# An antibody Fv against a bacterial DUF3253 protein

The surface in question, on a bacterial DUF3253 domain-containing protein, combines helices carrying charged and small nonpolar side chains with neighboring loops and a proline-rich tail. Every structure and verdict on binding here comes from prediction, with nothing measured.

Target sequence: MKPSRRQIERTLLALAAERGSDKTFCPSEAARRLAPHAWRECMPQIRGAAIRLVAAGKLRCAQRGREVDPTDARGPLRFSIPLP

Starting antibody: VH: EVQLVESGGGLVQPGGSLRLSCAASGFTFSRHTIHWVRQAPGKGLEWVGLILPIVRLKIYDPKFQDRATISADNSKNTAYLQMNSLRAEDTAVYYCARSENYRIAYWGQGTLVTVSS VL: DIQMTQSPSSLSASVGDRVTITCRASRDIDNYLNWYQQKPGKAPKVLIYYASDLHEGVPSRFSGSGSGTDYTLTISSLQPEDFATYYCLQYFSDVRTFGQGTKVEIK

Here is the predicted structure of the unmutated complex.
């Protein structure tokens, strides 16, 4: 069972909206909402959607407190609303 | 000091429209989620919808989606709620509120809309 | 859409009583639940967020617990200023849903 691209993007943006300014969230939080019993299997799709939203200027990506290009990073990523 | 001030309430006829304003100050308006929540006299709280202006995210409770529009004007630090086809059950105090880290923490004083026949 | 059912709808209690209010969600909401207090003529105030985290400045007599579909707000020793209506709010889904409220009245 795969969530649609639109569902994933809505969930990621909703999480950014919930977390608020100057806070980050982990993409696994979106996966757990969309597919609670199979969330690890959805992680590649979730990460891909988050990367596209960063490229579109709708999310910001960080790793260990530093802004990163999510296409080059490996390991845990954090996302937030973009800078103004 | 975070402040939210609703305006635009008053008496409207059934079938009419409301257009409410939420003037915000004390924070970077476009980077924060603004909610609209209403409360009919003597009744509970009812969530209408939200806007996060910087990414143009809008989410509505489905019961309002066909007749409600939430919008924002970043140059005026103001959010808006427009509702059409008003009925008596839309009589309520309407609040705007701002989220912070999982919680709707900052609320305006509310503005009363009365729909009377 | 996620339905939230609060119980009881109202209760009468005395100062010093332990008060328990529950919310049940129609599906697992993974602790995405807040508790609000509202007094007549005032906007709501958040007490608890993420099921059990105490909002800044809220007295420690307020606590939240629960998981999955069932959540509880507890007031360990009711004070005169705690007579109010209490609401839960789920935010697991994009659409937020308040419970119908629980009115706590003086006995």

Numbering runs sequentially along each chain. Antibody residues are marked VH or VL, and the rest belong to the target. Each design is built on the best so far, the incumbent, and compared with it.

## CDR-L3 and CDR-H2

The first design swaps VL tyrosine 91 to asparagine and VL aspartate 94 to serine. The starting antibody has no reliable pose, so their original contacts are unknown. The pair ranks lower and is dropped. The pose remains uncertain, leaving no structural explanation.

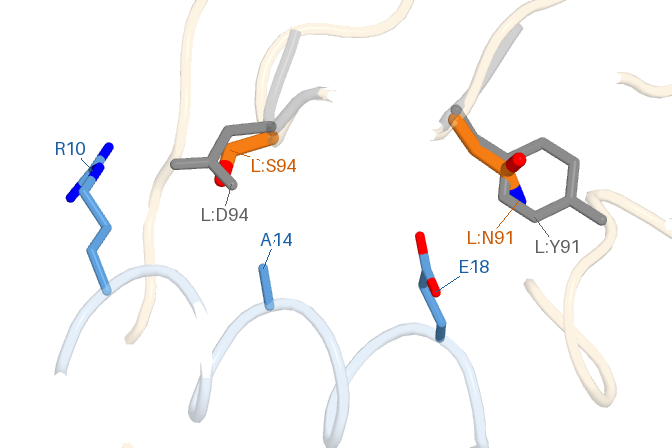
VL Tyr91 to Asn and VL Asp94 to Ser near Arg10, Ala14 and Glu18, with old side chains gray, new ones orange and target residues blue. These views use one predicted model apiece and draw its polar contacts as dashes; the text counts only contacts that most of the models share.

Next comes VH valine 55 to isoleucine in CDR-H2, again with no known contacts. This design is more likely to bind, by the model, and becomes the incumbent. A credible pose emerges, with VH Ile55 against Leu13, Lys58 and Pro82 and a backbone hydrogen bond to Lys58. The extra carbon probably fills out a nonpolar patch.

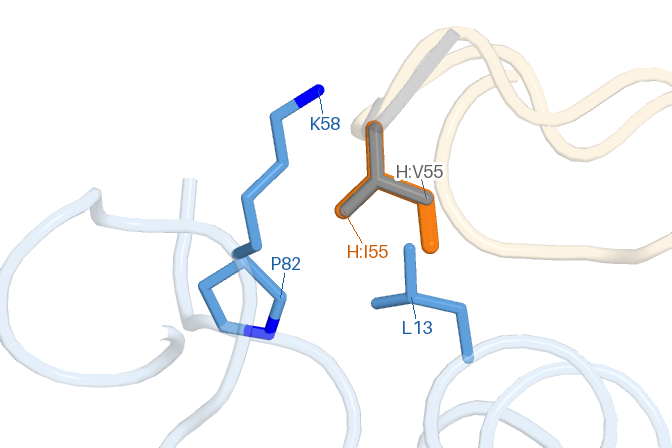
VH Val55 to Ile, with Leu13, Lys58 and Pro82.

VH isoleucine 54 to arginine is paired with VH leucine 57 to methionine; the old residues rest on Pro82 and Leu13, respectively. Predicted binding is much weaker, and the model can no longer place the antibody. A charge may suit this greasy patch poorly, though either swap could be responsible.

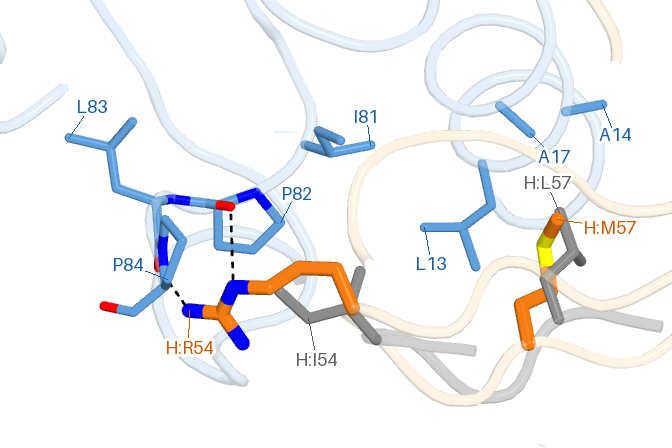
VH Ile54 to Arg and VH Leu57 to Met, with Leu13, Ala14, Ala17 and tail residues Ile81 to Pro84.

VH leucine 57 to valine, alone, shortens the side chain touching Leu13. It is expected to hurt, and the pose becomes unreliable. Valine may be too short to reach the helix.

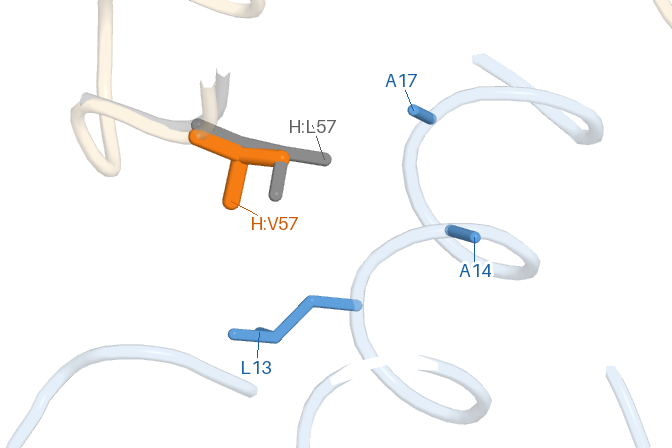
VH Leu57 to Val, with Leu13, Ala14 and Ala17.

## The heavy chain and VL Tyr32 along the helices

VH leucine 57 to phenylalanine, at the same Leu13 contact, comes with VH asparagine 101 to aspartate. The CDR-H3 asparagine lies against Lys23 and makes backbone hydrogen bonds with Glu18 and Arg19. The design ranks far higher, and both swaps carry forward.

VH Phe57 covers Leu13 and Ala14, while VH Asp101 keeps the backbone bonds and adds salt bridges to Arg19 and Lys23. Nearby, VH Leu52 meets Ile81, VH Ile55 leaves Leu13, and VH Arg31 leaves Leu83. Broader packing and complementary charge are both plausible causes, and their shares cannot be separated.

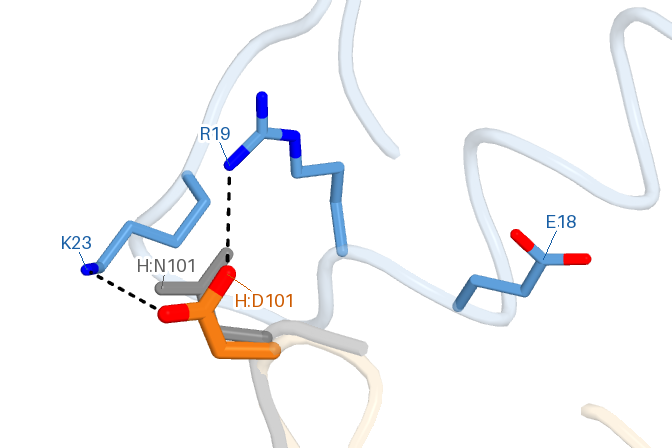
VH Asn101 to Asp, with Glu18, Arg19 and Lys23.

In CDR-L1, VL tyrosine 32 to asparagine removes a ring that hydrogen-bonds to Glu29 and leans on both Glu29 and Arg33. The swap is predicted to be neutral and is not kept. Asparagine hydrogen-bonds to Arg33, perhaps offsetting the loss.

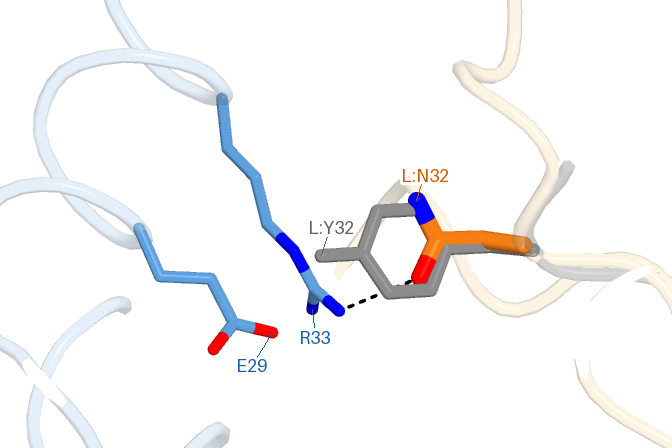
VL Tyr32 to Asn, with Glu29 and Arg33.

Then comes VH tyrosine 102 to arginine. The tyrosine sits against Glu18 and Arg19, hydrogen-bonds to Arg19 and Glu29, and pairs its backbone with that of Glu18. Predicted binding is stronger, making this the incumbent.

Arginine keeps the packing and backbone bond and forms salt bridges with Glu18 and Glu29. These seem to outweigh the like charge of nearby Arg19 and the loss of backbone bonds at VH Asp101 and VL Tyr91. Those residues now pack against Arg19 and Glu18, respectively.

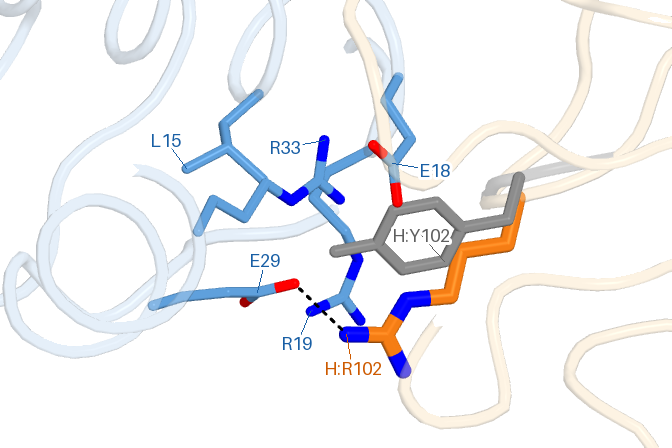
VH Tyr102 to Arg, with Leu15, Glu18, Arg19, Glu29 and Arg33.

## CDR-H1 and CDR-H3

VH threonine 33 to isoleucine alters a residue that touches Ala17 and hydrogen-bonds to its backbone. The design is much less likely to bind, by the model. Isoleucine still touches Ala17 but has no hydroxyl for the bond. VH Arg102 also loses its packing and salt bridge with Glu18, which pairs with VL Arg96 instead. A small polar side chain seems to help align this region.

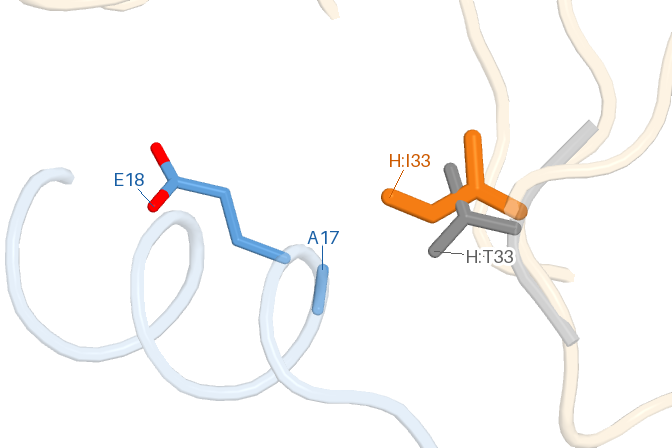
VH Thr33 to Ile, with Ala17 and Glu18.

VH threonine 33 to lysine and VH arginine 102 to leucine together replace the Ala17 contact and the bridges to Glu18 and Glu29. This ranks far lower, without a dependable pose. Lysine may crowd Ala17 and leucine cannot pair with acids, but neither effect is isolated.

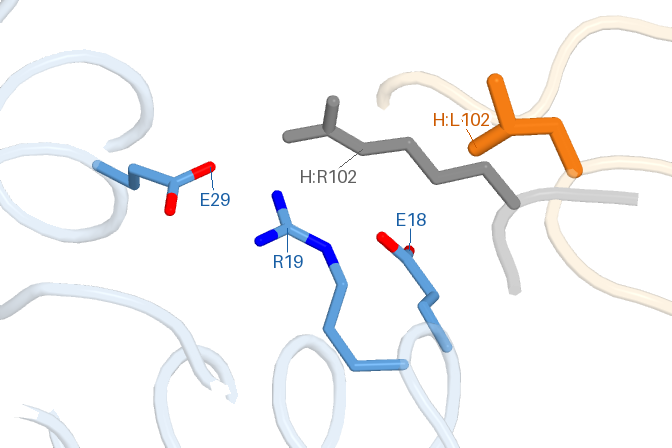
VH Arg102 to Leu, with Glu18, Arg19 and Glu29.

VH arginine 31 to lysine changes a side chain that lies across Ser21, Ile81 and Pro84 and hydrogen-bonds to the Pro82 backbone. Predicted binding hardly moves, and the incumbent stays. Lysine keeps the packing without the bond, suggesting that the bond adds little.

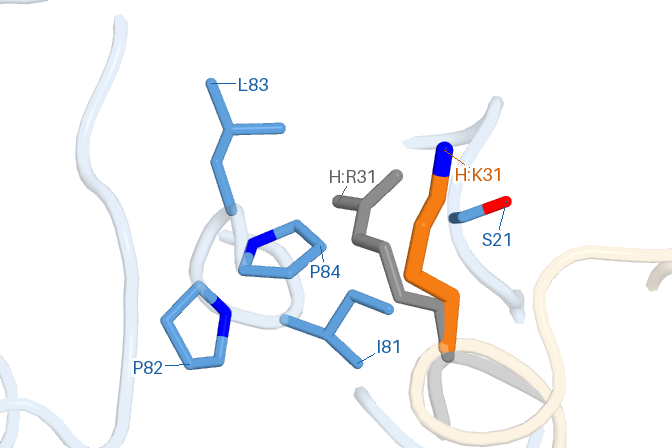
VH Arg31 to Lys, with Ser21 and Ile81 to Pro84.

VH arginine 102 to glutamate reverses the charge facing Glu18 and Glu29. The swap is predicted to be strongly deleterious. Glutamate bridges to Arg19 but sits close to the negative Glu18, and VH Asp101 loses its hold on Arg19. VL Tyr91 regains a backbone bond to Arg33, yet repulsion and the lost bridges probably dominate.

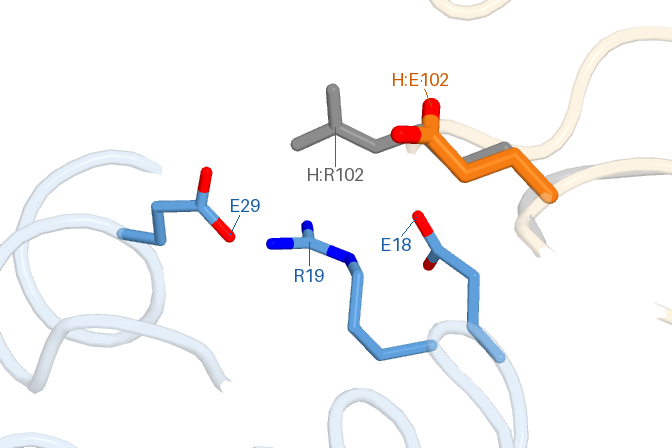
VH Arg102 to Glu, with Glu18, Arg19 and Glu29.

## The CDR-L3 edge

VL tyrosine 91 to phenylalanine takes the hydroxyl off a ring resting on Glu18. It ranks about level and is set aside. The ring keeps its contact, so the hydroxyl looks dispensable, although VH Asp101 and VH Arg102 lose some packing.

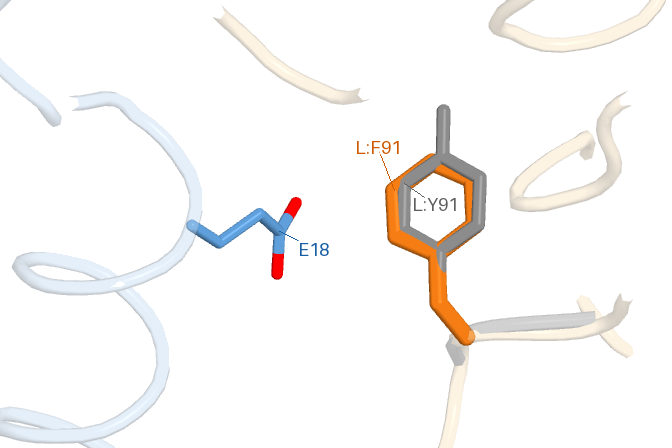
VL Tyr91 to Phe, with Glu18.

Next door, VL phenylalanine 92 to histidine changes a residue that lies against Arg33 and bonds to it through the backbone. No real change is predicted, so phenylalanine stays. Histidine preserves both interactions, and VL Tyr32 gains a hydrogen bond to Arg33. Either ring appears adequate.

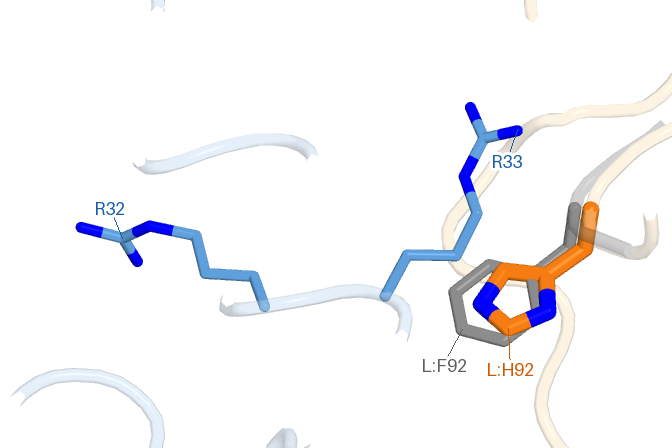
VL Phe92 to His, with Arg32 and Arg33.

VL aspartate 94 to asparagine neutralizes a residue that touches Arg10 and forms a salt bridge with it. The model rates this about equally likely to bind, and the incumbent holds. Asparagine settles against Ala14 instead, hinting that the bridge contributes little.

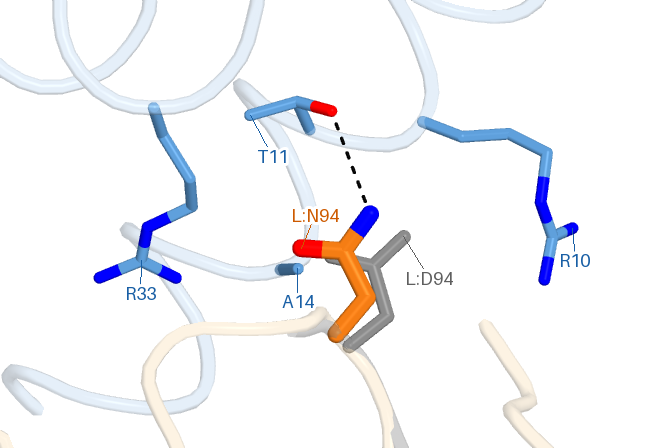
VL Asp94 to Asn, with Arg10, Thr11, Ala14 and Arg33.

VL aspartate 94 to glutamate lengthens that same partner of Arg10. It is expected neither to help nor to hurt, and is left out. The salt bridge survives, and hydrogen bonds appear from VH His32 to Ser21, the VH Lys58 backbone to Arg10, and VL Tyr32 to Arg33. Why these bring no gain is unclear.

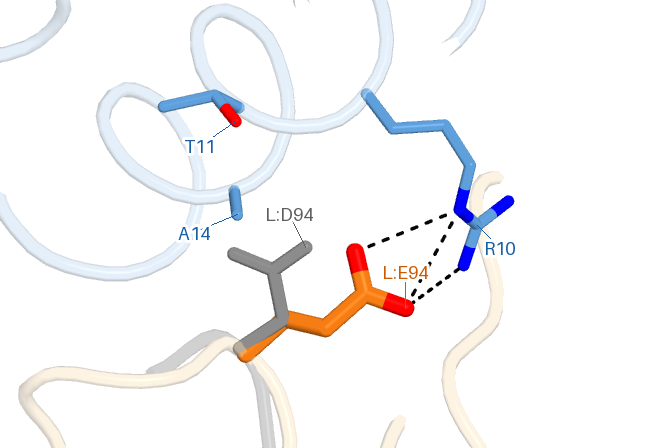
VL Asp94 to Glu, with Arg10, Thr11 and Ala14.

## The target's tail

VH arginine 31 to phenylalanine comes with VH isoleucine 54 to valine. The arginine contacts Ser21, Ile81, Pro82 and Pro84, while the isoleucine covers both prolines. Predicted binding is far weaker, with no trustworthy pose. A rigid ring might fit poorly, or valine might leave a gap; this design cannot distinguish the two.

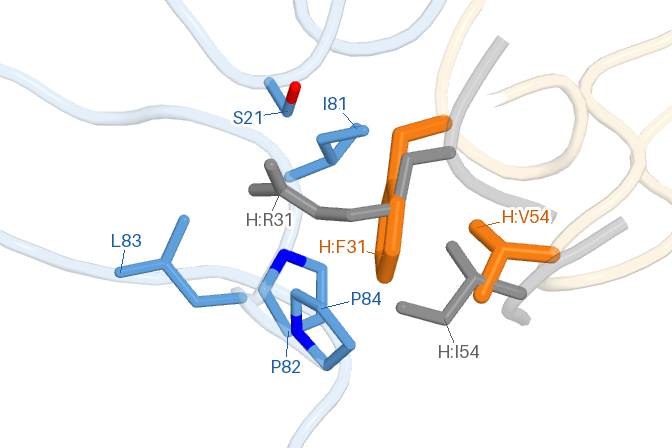
VH Arg31 to Phe and VH Ile54 to Val, with Ser21 and Ile81 to Pro84.

## What this surface asks of a binder

The best design carries four VH swaps: valine 55 to isoleucine, leucine 57 to phenylalanine, asparagine 101 to aspartate and tyrosine 102 to arginine. It ranks far above the start, with a confidently predicted interface.

Final antibody: VH: EVQLVESGGGLVQPGGSLRLSCAASGFTFSRHTIHWVRQAPGKGLEWVGLILPIIRFKIYDPKFQDRATISADNSKNTAYLQMNSLRAEDTAVYYCARSEDRRIAYWGQGTLVTVSS VL: DIQMTQSPSSLSASVGDRVTITCRASRDIDNYLNWYQQKPGKAPKVLIYYASDLHEGVPSRFSGSGSGTDYTLTISSLQPEDFATYYCLQYFSDVRTFGQGTKVEIK

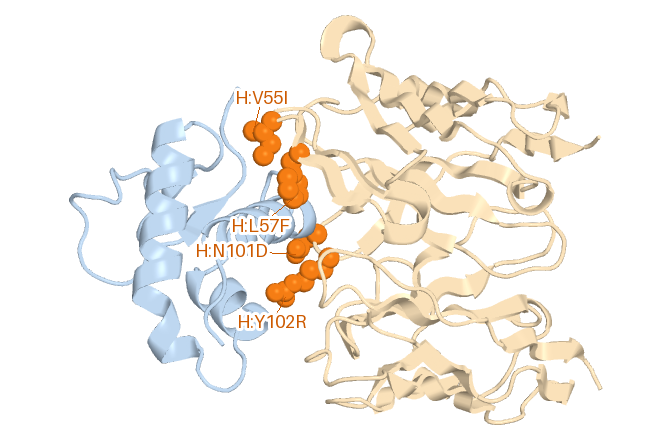
The final complex, with the target pale blue, the antibody pale orange and side chains that differ from the start as orange spheres.

The predictions favor substantial hydrophobic side chains in CDR-H2: VH Leu52 on Ala17 and Ile81, VH Ile54 and VH Ile55 on the tail prolines, and VH Phe57 along the helix from Arg10 to Ala17. They also favor matched charges in CDR-H3, with VH Arg102 between Glu18 and Glu29 and VH Asp101 beside Arg19 and Lys23, though the aspartate and phenylalanine are only tested together. VH Thr33 supplies a small hydrogen-bond donor for the Ala17 backbone, and either arginine or lysine serves at VH 31.

The light chain appears more forgiving, accepting the single swaps tried at VL 32, 91, 92 and 94. The predictions argue against valine at VH 55 or 57, an acid at VH 102, and trading the VH 33 hydroxyl for bulk.